# Refining a nanobody against a Bacillus phage ABA sandwich protein

The target is a phage ABA sandwich domain-containing protein from the Bacillus cereus group. Its binding site here is a largely helical surface bordered by strands and loops, and the binder is a nanobody (VHH). All structures and binding effects described below, however plausible, come from computation rather than measurement.

Target sequence: MDTLSICNETVNHQVATEVLGWEFNSEEGCYYEVTCGAKSRVMEKHDWNPIENLNQSWKVIEHFKKKGFTYNLVEVTKELVEFLELEIIGLGDTLCRIYKETGEFFIFDSHESVANTPMQAICLTGIQVARGEVSHEHEDRNNE

Starting nanobody: EVQLVESGGGLVQAGGSLRLSCVASGITIRRDNMAWYRQPPGNERDWVATILNKVTFYADSVKGRFTVSRDNAKNTLYLQMNSLEPEDTATYYCWDDNRKIWGQGTLVTVSS

This is the structural model for those sequences.
Amino acid sequence: MDTLSICNETVNHQVATEVLGWEFNSEEGCYYEVTCGAKSRVMEKHDWNPIENLNQSWKVIEHFKKKGFTYNLVEVTKELVEFLELEIIGLGDTLCRIYKETGEFFIFDSHESVANTPMQAICLTGIQVARGEVSHEHEDRNNE
Amino acid sequence: EVQLVESGGGLVQAGGSLRLSCVASGITIRRDNMAWYRQPPGNERDWVATILNKVTFYADSVKGRFTVSRDNAKNTLYLQMNSLEPEDTATYYCWDDNRKIWGQGTLVTVSS
Repeated sequence: MDTLSICNETVNHQVATEVLGWEFNSEEGCYYEVTCGAKSRVMEKHDWNPIENLNQSWKVIEHFKKKGFTYNLVEVTKELVEFLELEIIGLGDTLCRIYKETGEFFIFDSHESVANTPMQAICLTGIQVARGEVSHEHEDRNNE
Repeated sequence: EVQLVESGGGLVQAGGSLRLSCVASGITIRRDNMAWYRQPPGNERDWVATILNKVTFYADSVKGRFTVSRDNAKNTLYLQMNSLEPEDTATYYCWDDNRKIWGQGTLVTVSS
């Protein structure tokens, strides 16, 4: 049994469905999106691998930029570890932050991840943002 | 030297709870893509839950009942299992996807 890809496939699928809003047709093995009432084929599931493909993970960044979010993508250095009082473990990792002003001065709807690669950091942060947007339907404005 | 050791399994009544632990030695799991799998008697090993960084993922059959977490200070992965059902009976395995290593497993038996 090849268990190597199951964890990555789970992340990739959640990016497609939870972040980008794509629909999956299991009979065809393809992702689709609906734009202006038209359903169009995006790509086959086996070609979708944003956790290892930066061009594909960048769709997460583009998606949230259209929704008014901004991002940071930063290498974790010794100076950053010291400034943020982080543990030294993680030097050379990538920090991805996706955030949006709430309309209150200096208060942000902000999510971040530190991961081994930029693609992982982007994908994980995007999923956290998407899940946070659902949680806000209960008027849980944690910015205050 | 490098190993994952699961513990916390046992016999529990339906509706009960258990917390499984997976202690890593010889490696640090803080940044690893870690998962729980389970193998019901006479069946294939099935994916249960994954944690990568702070983000968690669950199989549909356990969503809402199981919670995966990790304690980096103790270098330990956890699986909190609530509302257990007889169908949850299995040997539970810890998997480190970055290093491609399995634990030895811990048996969970859920009685009616």

Residues are numbered sequentially along each chain, not by an antibody scheme. At the start, the nanobody's CDR2 lies across the helices: T50 touches target C7, L52 and V55 meet L124, and F57 covers a patch around V11 and I127. In CDR1, R30 and R31 form salt bridges with target E87 and D93, respectively. CDR3 and several framework aromatics meet the target's N-terminal stretch.

Each mutant is made from, and compared with, the working design, meaning the best sequence so far.

## 1. N33->P and N98->E

Changing N33->P in CDR1 and N98->E in CDR3 is predicted to strengthen binding. N33 only grazes target C7, whereas proline settles against it, so a compact nonpolar ring may suit this cysteine better than an amide. E98 makes no steady contact here, where N98 brushes target N116. Framework Y37 also moves from target T3 to I6, which the nanobody's W47 leaves. Neither change can be credited separately, and both enter the working design.

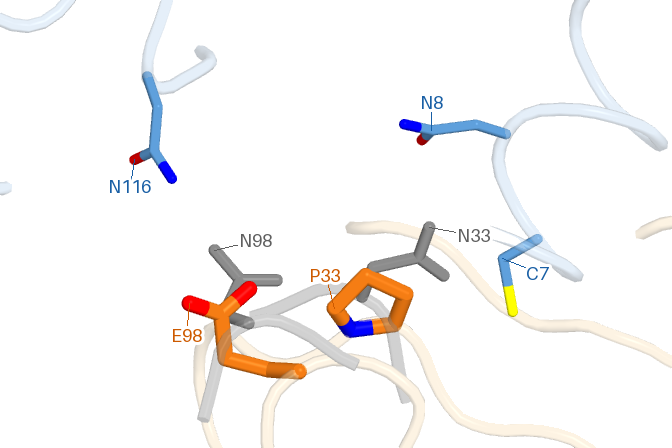
N33->P and N98->E near target C7, N8 and N116, with old side chains in gray, new ones in orange and target residues in blue. The close-ups each come from a single predicted structure, whose polar contacts are dashed; the description keeps to bonds found in a majority of the models.

## 2. T56->A and D97->N

The calculation strongly disfavors T56->A in CDR2 combined with D97->N in CDR3. In the working design, the T56 backbone hydrogen-bonds to target R131, and D97 bonds to the backbone of target I6 and C7. Those two residues begin a helix, where exposed NH groups commonly welcome a negative charge, so a neutral amide may be a poorer partner. The mutant cannot be placed reliably, however, and the cause stays uncertain. Both changes are dropped.

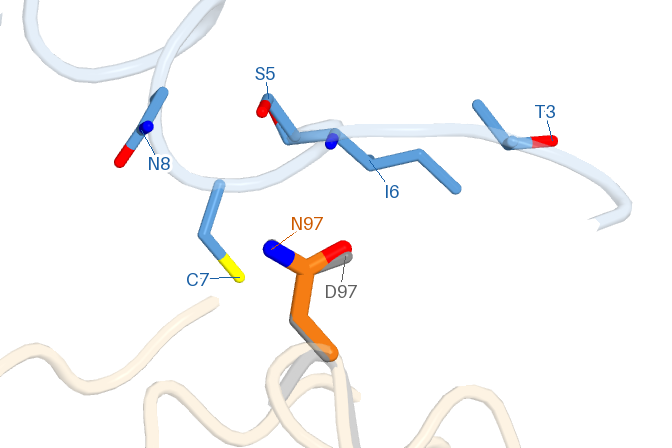
D97->N, with the mutant overlaid on the working design's pose, beside target S5, I6 and C7.

## 3. L52->R and D97->N

With L52->R in CDR2 and D97->N, the nanobody is much less likely to bind, by the model. L52 rests against target Q120 and L124, and arginine would bring a charge into this partly nonpolar setting. No dependable arrangement of the complex emerges, and because D97->N is present too, the arginine's share of the loss is unknown. The working design stays as it is.

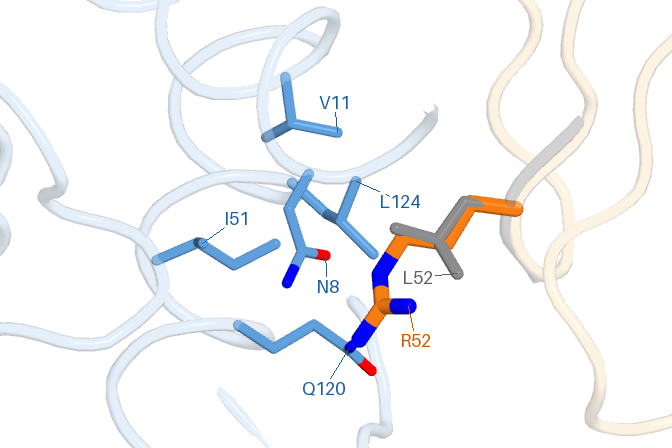
L52->R, superimposed on the working design's pose, among target V11, I51, Q120 and L124.

## 4. L52->W

The single change L52->W gives a predicted gain. Tryptophan keeps leucine's contacts with target Q120 and L124 and extends to C7, V11 and I51. Its broad indole ring appears to fill space that leucine leaves open, joining parts of the target that are distant in sequence. The gain comes despite a lost hydrogen bond between nanobody R31 and target N116, and W52 is carried forward.

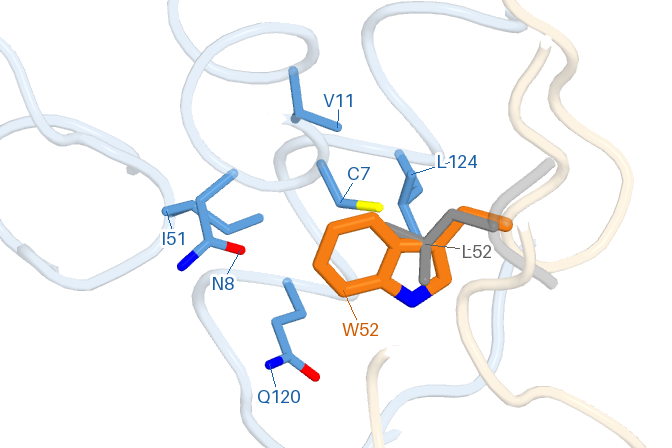
L52->W surrounded by target C7, V11, I51, Q120 and L124.

## 5. D32->N and F57->S

Together, D32->N in CDR1 and F57->S in CDR2 are predicted to strengthen binding greatly. Position 32 has no steady target contact before or after. F57 spreads over target T10, V11, Q14 and I127, while serine retains only T10.

The neighbors adjust as well. Nanobody T50 gains contact with target I6 and a hydrogen bond to T10, and K54 replaces V55 against target Q128. Removing the bulky ring may let CDR2 seat more comfortably, although an indirect effect of neutralizing position 32 is also possible. Evidently, a side chain that touches more of the target is not always part of the better design. Both changes are kept.

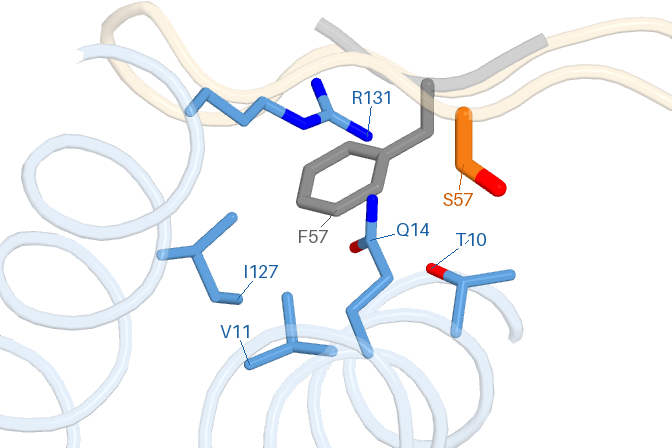
F57->S facing target T10, V11, Q14 and I127.

## 6. N53->D

Predicted binding is about the same after N53->D in CDR2. Asparagine hydrogen-bonds to the backbone of target V114 and leans on L124, whereas aspartate bonds to S113 instead. One polar attachment to this strand seems to substitute for another. With no clear advantage to the change, the working design retains N53.

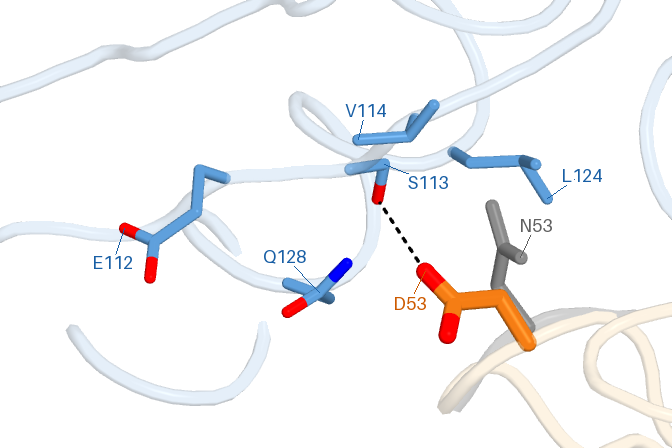
N53->D alongside target S113, V114 and L124.

## 7. D97->M

A large predicted loss follows D97->M. Aspartate at this stage hydrogen-bonds to target S5 as well as to the backbone of I6 and C7, and it lies snugly against S5 and C7. Methionine is longer and nonpolar, and probably cannot reproduce that network at the helix tip. The model finds no convincing placement for the mutant, which is set aside.

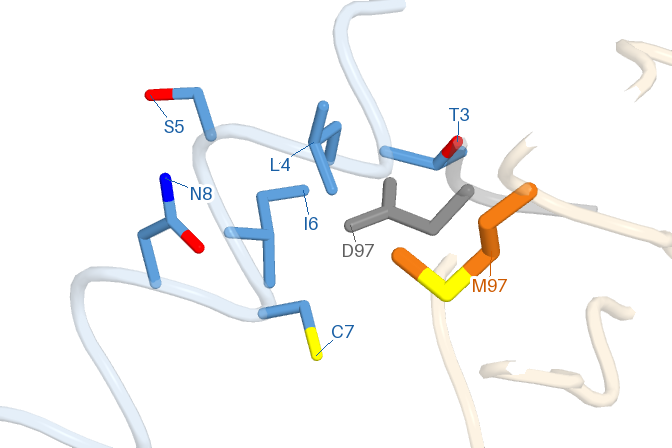
D97->M next to target S5, I6, C7 and N8.

## 8. N53->Y and D97->N

The pair N53->Y and D97->N is predicted to weaken binding. Tyrosine lies against target S113 but gives up the V114 backbone bond and the L124 contact. N97 still bonds to target S5 and touches C7, yet loses the bonds to the I6 and C7 backbone. Nanobody R31 picks up contacts with target A115 and N116, apparently too little compensation. Since both changes remove backbone hydrogen bonds, either could be responsible, and neither is kept.

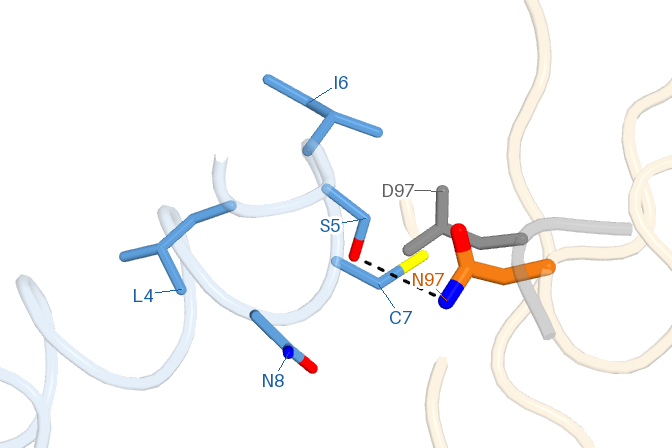
D97->N with target residues L4 through N8.

## 9. W52->G and K54->G

Making W52->G and K54->G in CDR2 leaves the nanobody far less likely to bind, by the model. W52 nestles among target C7, N8, V11, I51, Q120 and L124, and K54 lies against Q128. The glycines merely skim C7 and L124, respectively. The whole nanobody shifts, with its P33 moving from target C7 to T3 and L4. Lost packing and a more flexible loop are both plausible causes. The working design is unchanged.

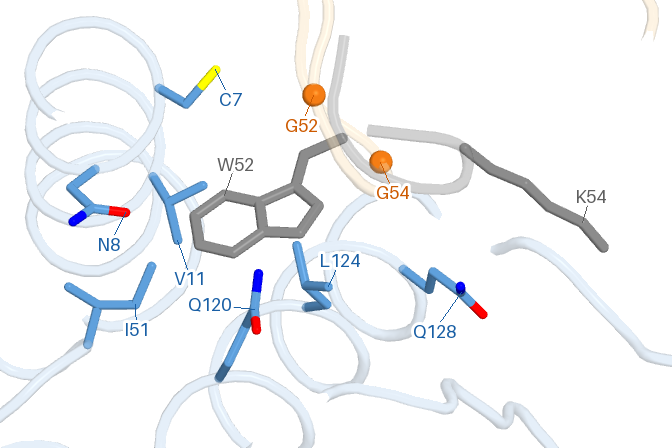
W52->G and K54->G amid target C7, V11, I51, Q120, L124 and Q128.

## 10. V55->G and S57->T

The CDR2 changes V55->G and S57->T are heavily disfavored by the calculation. V55 covers the nonpolar target residues L124 and I127, and S57 touches T10. Glycine would remove that hydrophobic cover, while threonine's extra methyl might crowd position 57. Without a trustworthy model of the bound mutant, these remain conjectures. Neither change goes forward.

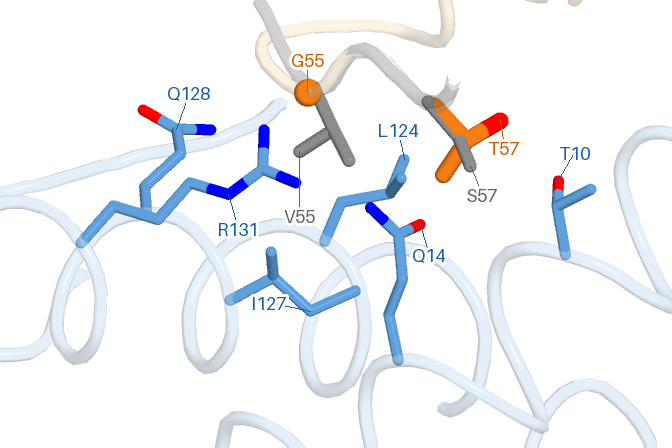
V55->G and S57->T, laid onto the working design's pose, near target T10, L124 and I127.

## 11. D97->G

On its own, D97->G produces a predicted loss. Glycine makes no lasting contact with the target, so the hydrogen bonds to S5, I6 and C7 disappear. The penalty is smaller than with methionine, which suggests that leaving this polar spot empty costs less than forcing a long nonpolar group into it. D97 stays.

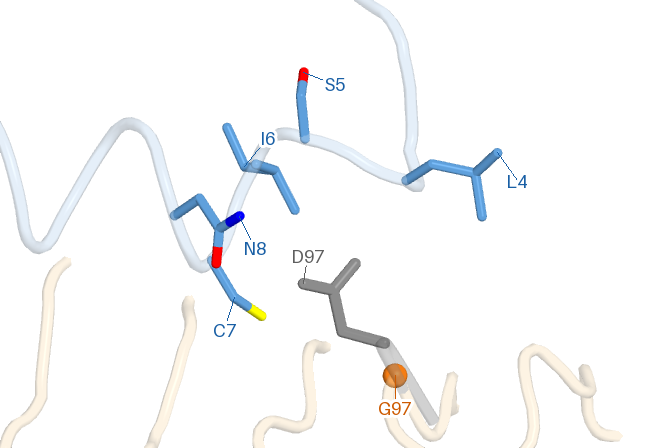
D97->G opposite target S5, I6 and C7.

## 12. W52->Y and K100->V

The mutant carrying W52->Y in CDR2 and K100->V in CDR3 is less likely to bind, by the model. Tyrosine preserves much of tryptophan's packing and hydrogen-bonds to target Q120, but no longer reaches N8. Valine loses lysine's faint contact with target L4 and S5. Elsewhere, nanobody K54 and S57 part from target Q128 and T10, and D97 loses its bond to the I6 backbone. The smaller ring may support the interface less well, though K100->V could contribute. Both changes are discarded.

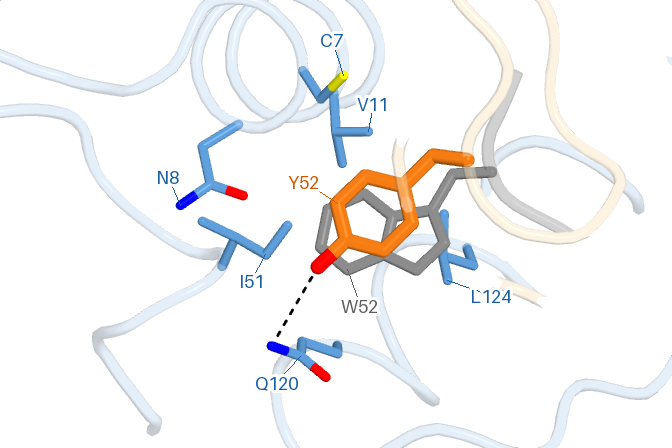
W52->Y among target C7, N8, V11, I51, Q120 and L124.

## 13. S57->A and D97->G

Combining S57->A with D97->G is predicted to weaken binding. Alanine touches target T10 just as serine does, while G97 abandons the hydrogen bonds at the helix tip and only brushes target L4. The nanobody also shifts position. D97->G is disfavored alone and could account for this result, so little can be concluded about alanine. The working design takes neither change.

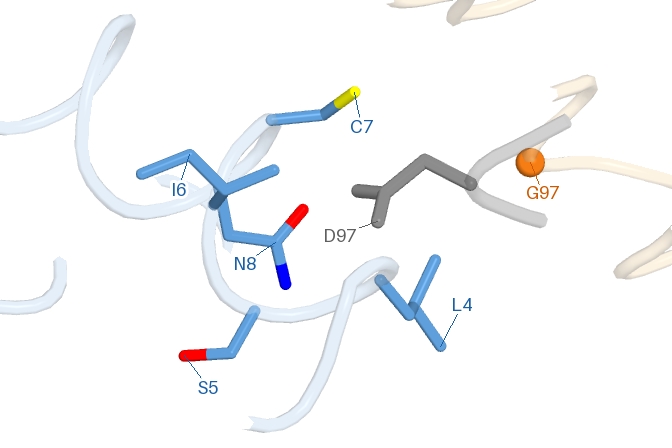
D97->G in the vicinity of target L4, S5, I6 and C7.

## 14. N53->G and S57->F

N53->G together with S57->F, which restores the starting residue at 57, brings a large predicted loss. Glycine forfeits the contacts with target V114 and L124. Phenylalanine regains its patch on target T10, V11, Q14 and I127, but nanobody T50 loses its bond to T10, and both W47 and T50 leave target I6. This partly reverses the rearrangement in mutant 5, supporting the idea that bulk at 57 hinders its neighbors, although N53->G prevents a clean test. The mutant is not retained.

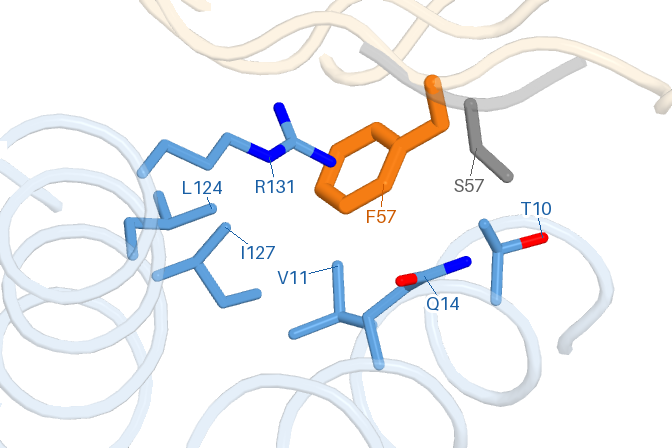
S57->F against target T10, V11, Q14 and I127.

## 15. D97->N

By itself, D97->N is disfavored by the calculation. Asparagine stays against target C7 but loses the hydrogen bonds to S5 and the helix backbone. Nanobody Y37 and K100 gain contacts with target T3 and L4, while K54 leaves Q128. Because the two side chains are nearly the same size, the result points to aspartate's charge and paired acceptor oxygens as the useful features. D97 remains.

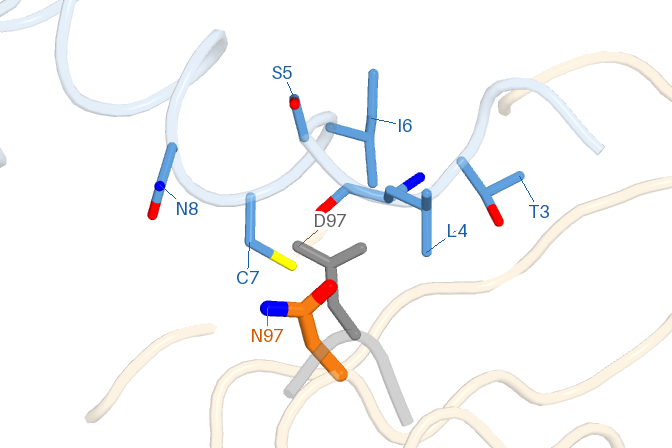
D97->N beside target residues T3 through N8.

## The resulting design

The best design overall is mutant 5, which carries D32->N, N33->P, L52->W, F57->S and N98->E. It is predicted to bind much more strongly than the starting nanobody, and its interface is modelled with confidence.

Final nanobody: EVQLVESGGGLVQAGGSLRLSCVASGITIRRNPMAWYRQPPGNERDWVATIWNKVTSYADSVKGRFTVSRDNAKNTLYLQMNSLEPEDTATYYCWDDERKIWGQGTLVTVSS

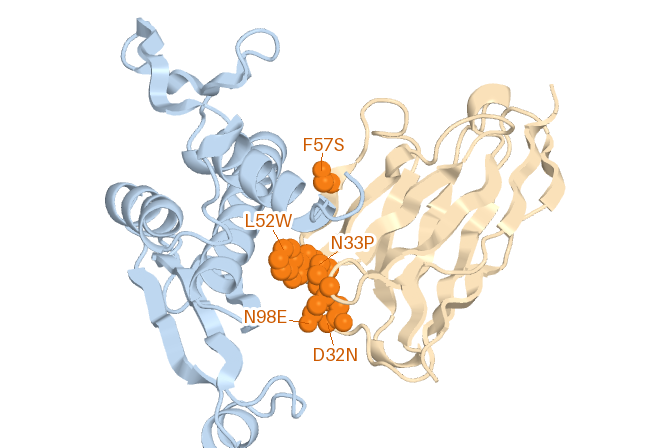
The whole final complex, with the target in pale blue, the nanobody in pale orange and side chains that differ from the start as orange spheres.

## What this target wants from a binder

The predictions favor a large aromatic anchor at nanobody position 52, where tryptophan spans target C7, V11, I51 and L124. They also favor aspartate at 97, bonding to target S5 and the backbone of I6 and C7. Asparagine, glycine and especially methionine all fare worse there.

Around these anchors, the favored design has a small serine at 57, with T50 bonding to target T10, and a compact proline at 33 against target C7, though each arrived with a second change. Nonpolar V55 covers target L124 and I127, and position 53 accepts either asparagine or aspartate as a short polar link to the nearby strand. At the rim, R30 and R31 pair with target E87 and D93, T56 bonds to Q14 and R131, and E98 reaches N116 in the final model, but none of these is tested alone.

The calculations argue against removing the carboxylate at 97. On the less direct evidence of paired changes, they also discourage shrinking or charging position 52, returning a bulky ring to 57, and replacing the contacting side chains of CDR2 with glycine.